Interviewer: What is the target?

Designer: It is a stress-response A/B barrel domain-containing protein from Pseudomonadota, possibly just one domain of it.

Interviewer: And the site? Here are the target and the starting design, an 80-residue minibinder.

Target: MIRHVVLIRFRSDMSEAQISAIFNELHELEGRLPGLRAITSGRSKSPEKMERGYMHGFVADFDDWDALQAYQDDLQHQNVGAKLVASAESGKEGILCFDIEVIDRAD

Starting binder: DESGVAYEVEEKVEIDGFTNTLYALVFKKGEISAAIAAQKSPRDRYMGAVDLDADPSSPEAVLEALIEKAREIVEELKAQ

In silico complex, binder last:
Amino acid sequence: MIRHVVLIRFRSDMSEAQISAIFNELHELEGRLPGLRAITSGRSKSPEKMERGYMHGFVADFDDWDALQAYQDDLQHQNVGAKLVASAESGKEGILCFDIEVIDRAD
Amino acid sequence: DESGVAYEVEEKVEIDGFTNTLYALVFKKGEISAAIAAQKSPRDRYMGAVDLDADPSSPEAVLEALIEKAREIVEELKAQ
Repeated sequence: MIRHVVLIRFRSDMSEAQISAIFNELHELEGRLPGLRAITSGRSKSPEKMERGYMHGFVADFDDWDALQAYQDDLQHQNVGAKLVASAESGKEGILCFDIEVIDRAD
Repeated sequence: DESGVAYEVEEKVEIDGFTNTLYALVFKKGEISAAIAAQKSPRDRYMGAVDLDADPSSPEAVLEALIEKAREIVEELKAQ
């Protein structure tokens, strides 16, 4: 399983309602793209307070790397990507992507 | 909470077989933040921020500037 983690530093003059609307468009991909298992999103409420301004994010889980590639090639995903870039502080520098292959915990 | 966004522009245009998503946020303070995604195939694509020189009081001017930027991006993709 591939876990795609995205953390965003949204511009300070964006509202929480506008941020939620972008995440709702992202959630519309669930059930449409083959191999996309789930998307979860939200705002950090971490007591550690080590977000470095990346206060919002989402996690998308995929069956494999091919499923992640299909998501990246999807036009609706690219529309959301453009909105994220326009909404992020400093454009792409305000977007942190982290992709890991999740290993089953077996001996 | 209160938004600092005055309005948004969102359009899709086809240019030479590329599907282009044009997006801009126009802020009440007059700043414009814009991005374009253009794709014909996985190998012929662009997504990124763009700088617009447009009157922020005119959504029509902002859209026209986005379209002009999209044409430039498509020409660059065709040249690769």

Designer: The binder lays its strands across a mostly helical stretch of the target, from Q72 to S87, and also reaches the loop holding R11, D13 and M14. Structures and outcomes alike are computed, with each effect judged from a predicted interface and nothing measured in a lab.

Interviewer: Each trial mutates the incumbent, the best binder so far. What does A34F do?

Designer: It ranks worse. The binder's A34, in strand 3, only grazes the target's A86, and phenylalanine finds no lasting contact. Next door, the binder's A35 loses its packing on the target's V85, so the ring may disturb how the strand sits.

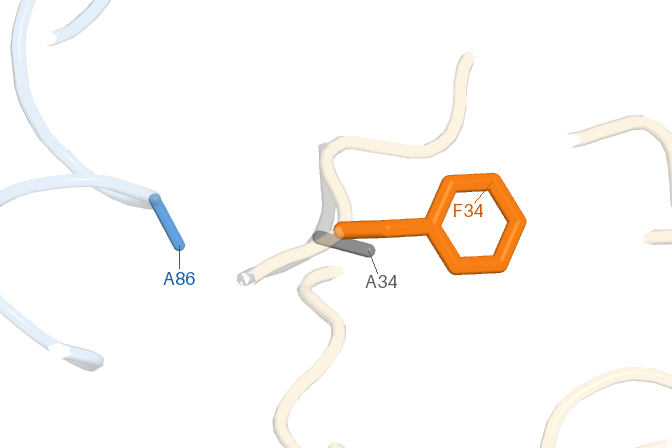
A34F beside the target's A86, with the old side chain gray, the new one orange and target residues blue. In every panel, a dashed line is a polar contact in that particular model; the description keeps to bonds found in a majority of the models.

Interviewer: What about S3D, in the binder's opening loop?

Designer: The modelled interaction gets weaker. Serine hydrogen-bonds to the target's Q18, while aspartate has no stable partner. The lost bond need not be the cause. A negative charge could be unwelcome in a loop that runs past the target's D13, though no contact shows that.

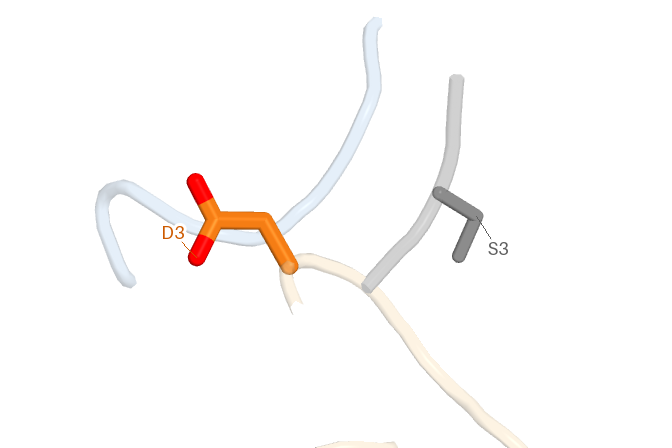
S3D, with the old binder laid onto the new pose and no target residue close enough to draw.

Interviewer: How does R45I fare in strand 4?

Designer: It is predicted to be harmful. Arginine forms a salt bridge with the target's D73 and a hydrogen bond to the backbone of Q72. Isoleucine can do neither and merely brushes Q78, while the binder's A35 comes off the target's A86. This spot appears to need a long, positive side chain.

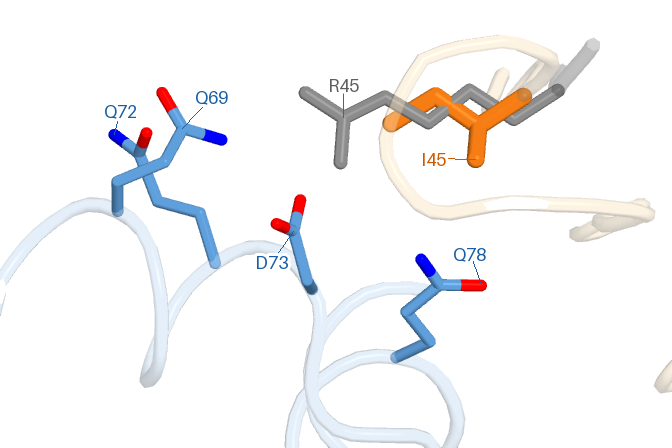
R45I with the target's Q69, Q72, D73 and Q78.

Interviewer: And T21F, in strand 2?

Designer: It comes out ahead in the prediction and becomes the incumbent. Threonine packs against the target's N79 and hydrogen-bonds to it. Phenylalanine gives up the bond, keeps the packing and also reaches the target's L75, which the binder's T19 stops touching. Covering that leucine with a nonpolar ring is probably worth more than the polar link.

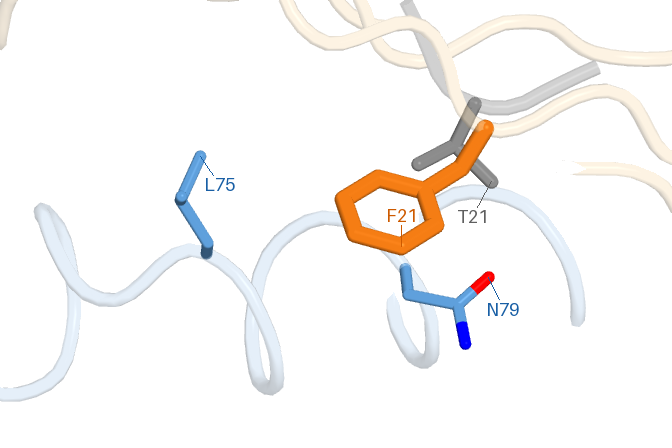
T21F with the target's L75 and N79.

Interviewer: What happens with Y23F, on the same strand?

Designer: It ranks about the same, so tyrosine stays. Both rings rest on the target's K83 and A86, which suggests that the hydroxyl adds little. The binder's M47 gains packing on the target's K92, without evident benefit.

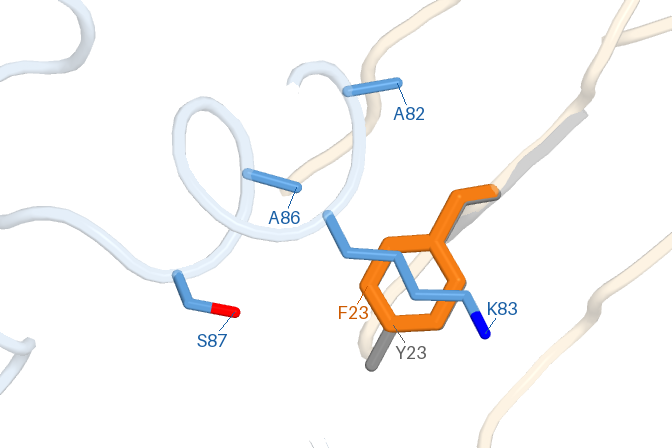
Y23F with the target's A82, K83, A86 and S87.

Interviewer: What about E10Q, in strand 1?

Designer: It is predicted to be harmless, but is not kept. Glutamate makes a salt bridge with the target's K83 while sitting near the like-charged E25. Glutamine still packs on K83 and hydrogen-bonds to it, so losing an attraction and a repulsion together may even out. Elsewhere, the binder's T19 regains the target's L75, F21 reaches Q78, M47 leaves A82, and E31 comes near the like-charged D13.

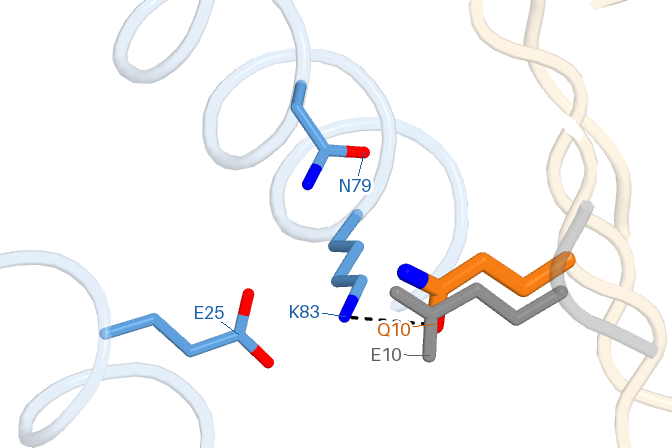
E10Q with the target's E25, N79 and K83.

Interviewer: Does P42K change anything?

Designer: The ranking holds level, and proline stays. Either residue in this binder loop leans on the target's D73, and lysine forms no salt bridge despite its charge. The same shifts appear elsewhere as with E10Q, so they probably reflect small variations in the pose more than either mutation.

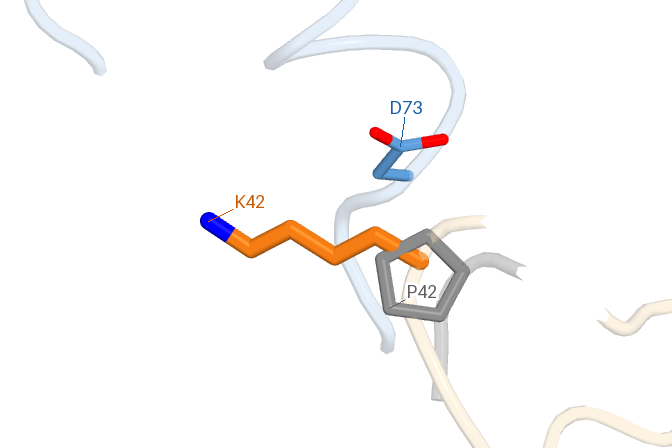
P42K with the target's D73.

Interviewer: What does A35W do in strand 3?

Designer: It ranks far lower. Alanine nestles against the target's A82, V85 and A86, and with tryptophan the prediction cannot place the binder with confidence. That leaves no new contacts to trust. The likely explanation is that strand and helix lie so close here that a methyl group fills the gap, and a double ring forces them apart.

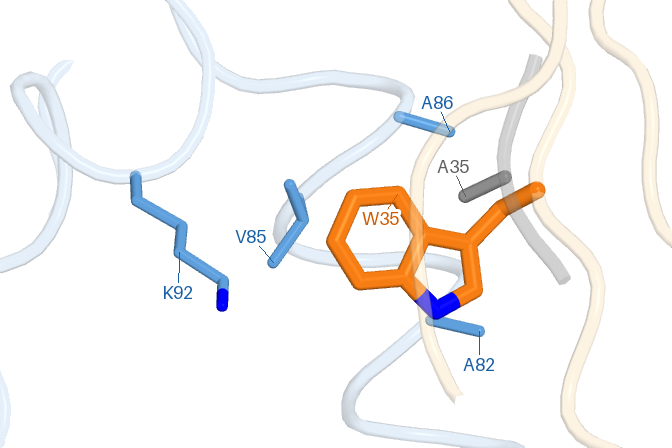
A35W with the target's A82, V85, A86 and K92.

Interviewer: Returning to the binder's position 21, how is F21W?

Designer: It comes out behind in the prediction. Tryptophan keeps the packing on the target's N79 but loses L75. Threonine also misses that leucine, and both rank below phenylalanine. I infer that the position rewards a shape that spans both residues, which extra bulk does not guarantee.

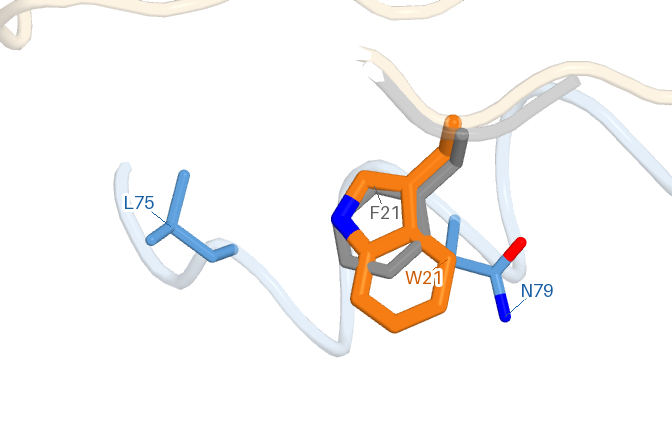
F21W with the target's L75 and N79.

Interviewer: And I36L, in strand 3?

Designer: The modelled interaction is essentially unchanged, so isoleucine remains. Both side chains only skim the target's A82. They match in size and are both nonpolar, so moving the branch point apparently matters little.

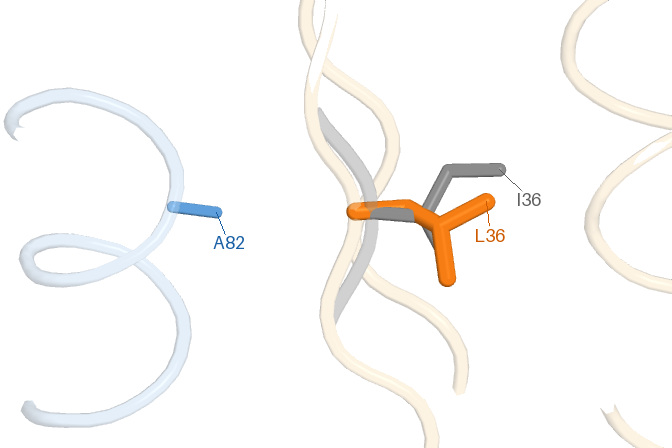
I36L with the target's A82.

Interviewer: How about A49P, in strand 4?

Designer: It ranks alongside the incumbent and is not adopted. Alanine hardly reaches the target's V85, whereas proline packs against it. Proline also lacks the backbone hydrogen that strands use for pairing, which might offset the gain, but the contacts do not settle that.

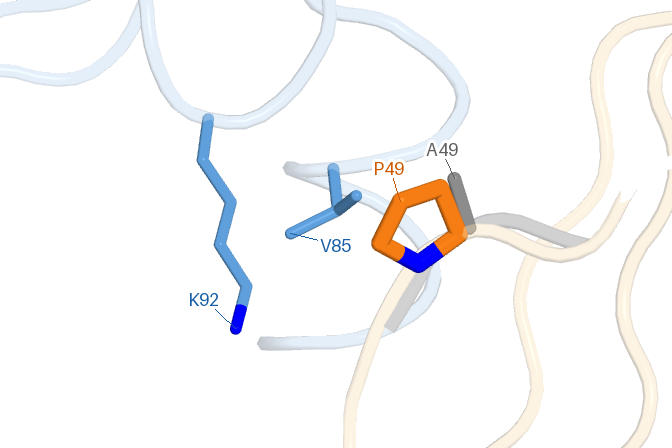
A49P with the target's V85 and K92.

Interviewer: What comes of D1K, at the binder's tip?

Designer: It is predicted to be neutral, and aspartate stays. In the incumbent, D1 packs on the target's S15 and E16 and hydrogen-bonds to the backbone of E16 and A17. Lysine just grazes S12 and S15. Chain ends are often mobile, so those bonds may be worth less than they look.

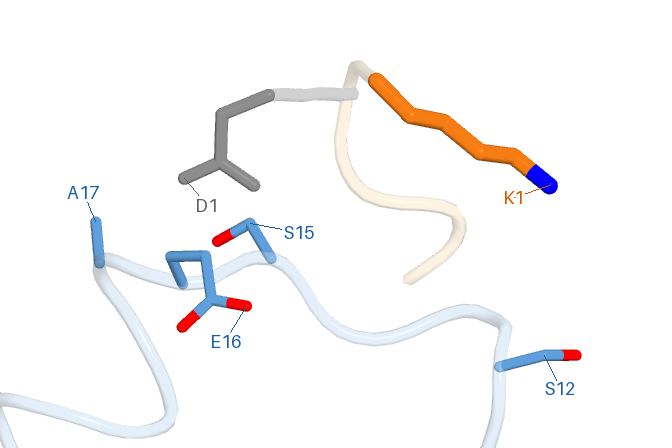
D1K with the target's S12, S15, E16 and A17.

Interviewer: And E31Q, in strand 3?

Designer: It ranks neither higher nor lower, so glutamate remains. The salt bridge to the target's R11 becomes a hydrogen bond to the same residue. A neutral polar partner seems to serve that arginine about as well.

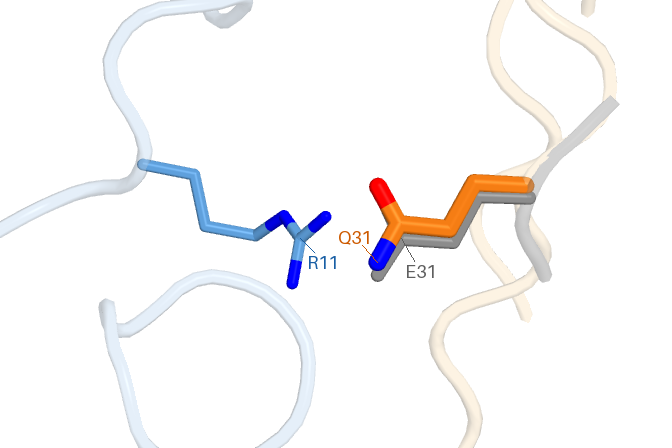
E31Q with the target's R11.

Interviewer: Back in the opening loop, what does S3Y do?

Designer: It comes out even in the prediction and is not carried forward. Tyrosine loses serine's hydrogen bond to the target's Q18 and finds no regular partner, and the binder's G4 loses its backbone bond to the target's D13. Both bonds therefore look dispensable. That points to something particular to aspartate, perhaps its charge, as the reason S3D ranks worse.

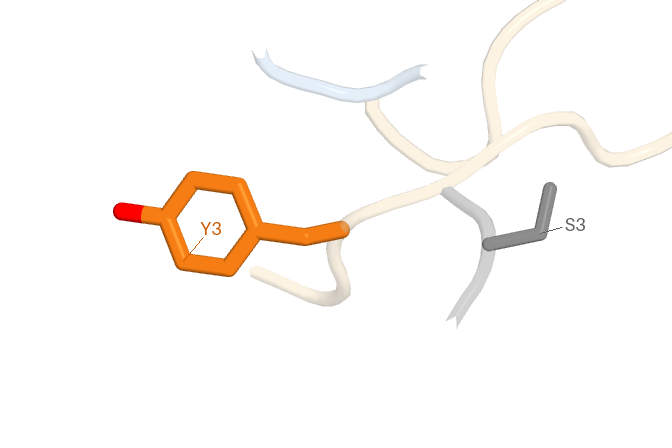
S3Y, with the old binder laid onto the new pose and no target residue close enough to draw.

Interviewer: What about Q39Y, in strand 3?

Designer: The modelled interaction gets stronger, and this is the new incumbent. Glutamine packs on the target's L75 and hydrogen-bonds to the backbone of D73. Tyrosine drops that bond but lies against D73, L75 and Q78 together. Around it, the binder's T19 regains L75, and F21 and M47 reach Q78, while P42 leaves D73 and M47 leaves A82. Some of those shifts also occur in neutral trials, so the ring's broad coverage is the likelier cause.

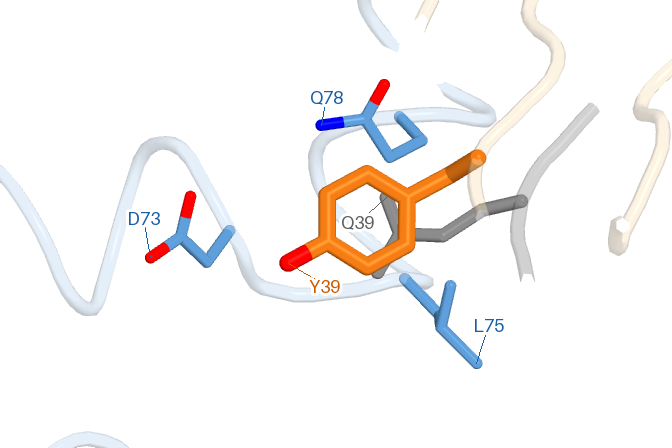
Q39Y with the target's D73, L75 and Q78.

Interviewer: And Y39N at that same position?

Designer: It ranks lower, so tyrosine stays. Asparagine still packs on the target's L75 and Q78 and adds a hydrogen bond to Q78, but no longer reaches D73. The binder's E10 also gains a hydrogen bond to the target's N79. With both amides ranking below tyrosine, hydrogen bonds seem a poor substitute for a wide, flat surface here.

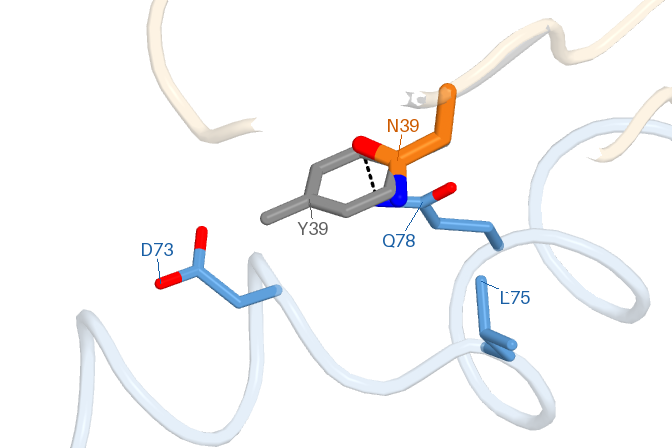
Y39N with the target's D73, L75 and Q78.

Interviewer: Which design is best overall?

Designer: The one carrying T21F+Q39Y. It ranks far better than the start and has a confidently predicted interface, with both rings packed on the target's L75 and Q78.

Final binder: DESGVAYEVEEKVEIDGFTNFLYALVFKKGEISAAIAAYKSPRDRYMGAVDLDADPSSPEAVLEALIEKAREIVEELKAQ

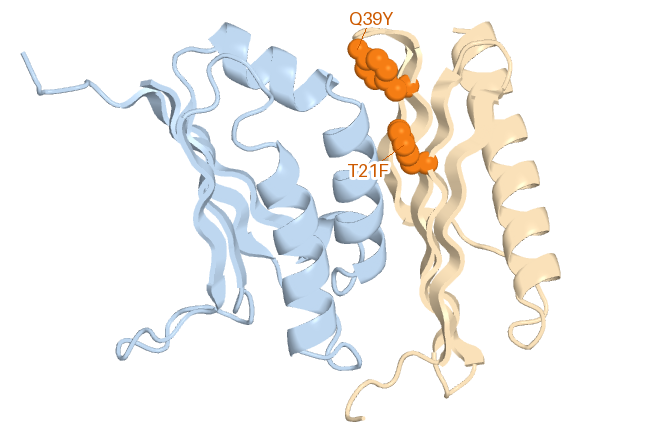
The whole final complex, with the target pale blue, the binder pale orange and the side chains that differ from the start as orange spheres.

Interviewer: So what does this target want from a binder?

Designer: The predictions favor aromatic rings over the target's L75 and Q78: phenylalanine at binder position 21 and tyrosine at 39. They favor a small alanine at 35, facing the target's A82, V85 and A86, and an arginine at 45 to engage Q72 and D73.

Other positions look more tolerant. Either tyrosine or phenylalanine suits binder position 23, and glutamate or glutamine can pair with the target's K83 from 10 and with R11 from 31. The tested swaps at 1, 36, 42 and 49 make little difference.

The choices to avoid, according to the predictions, are a large ring at 34 or especially 35, tryptophan at 21, an amide in place of tyrosine at 39, a short nonpolar side chain at 45, and aspartate at 3.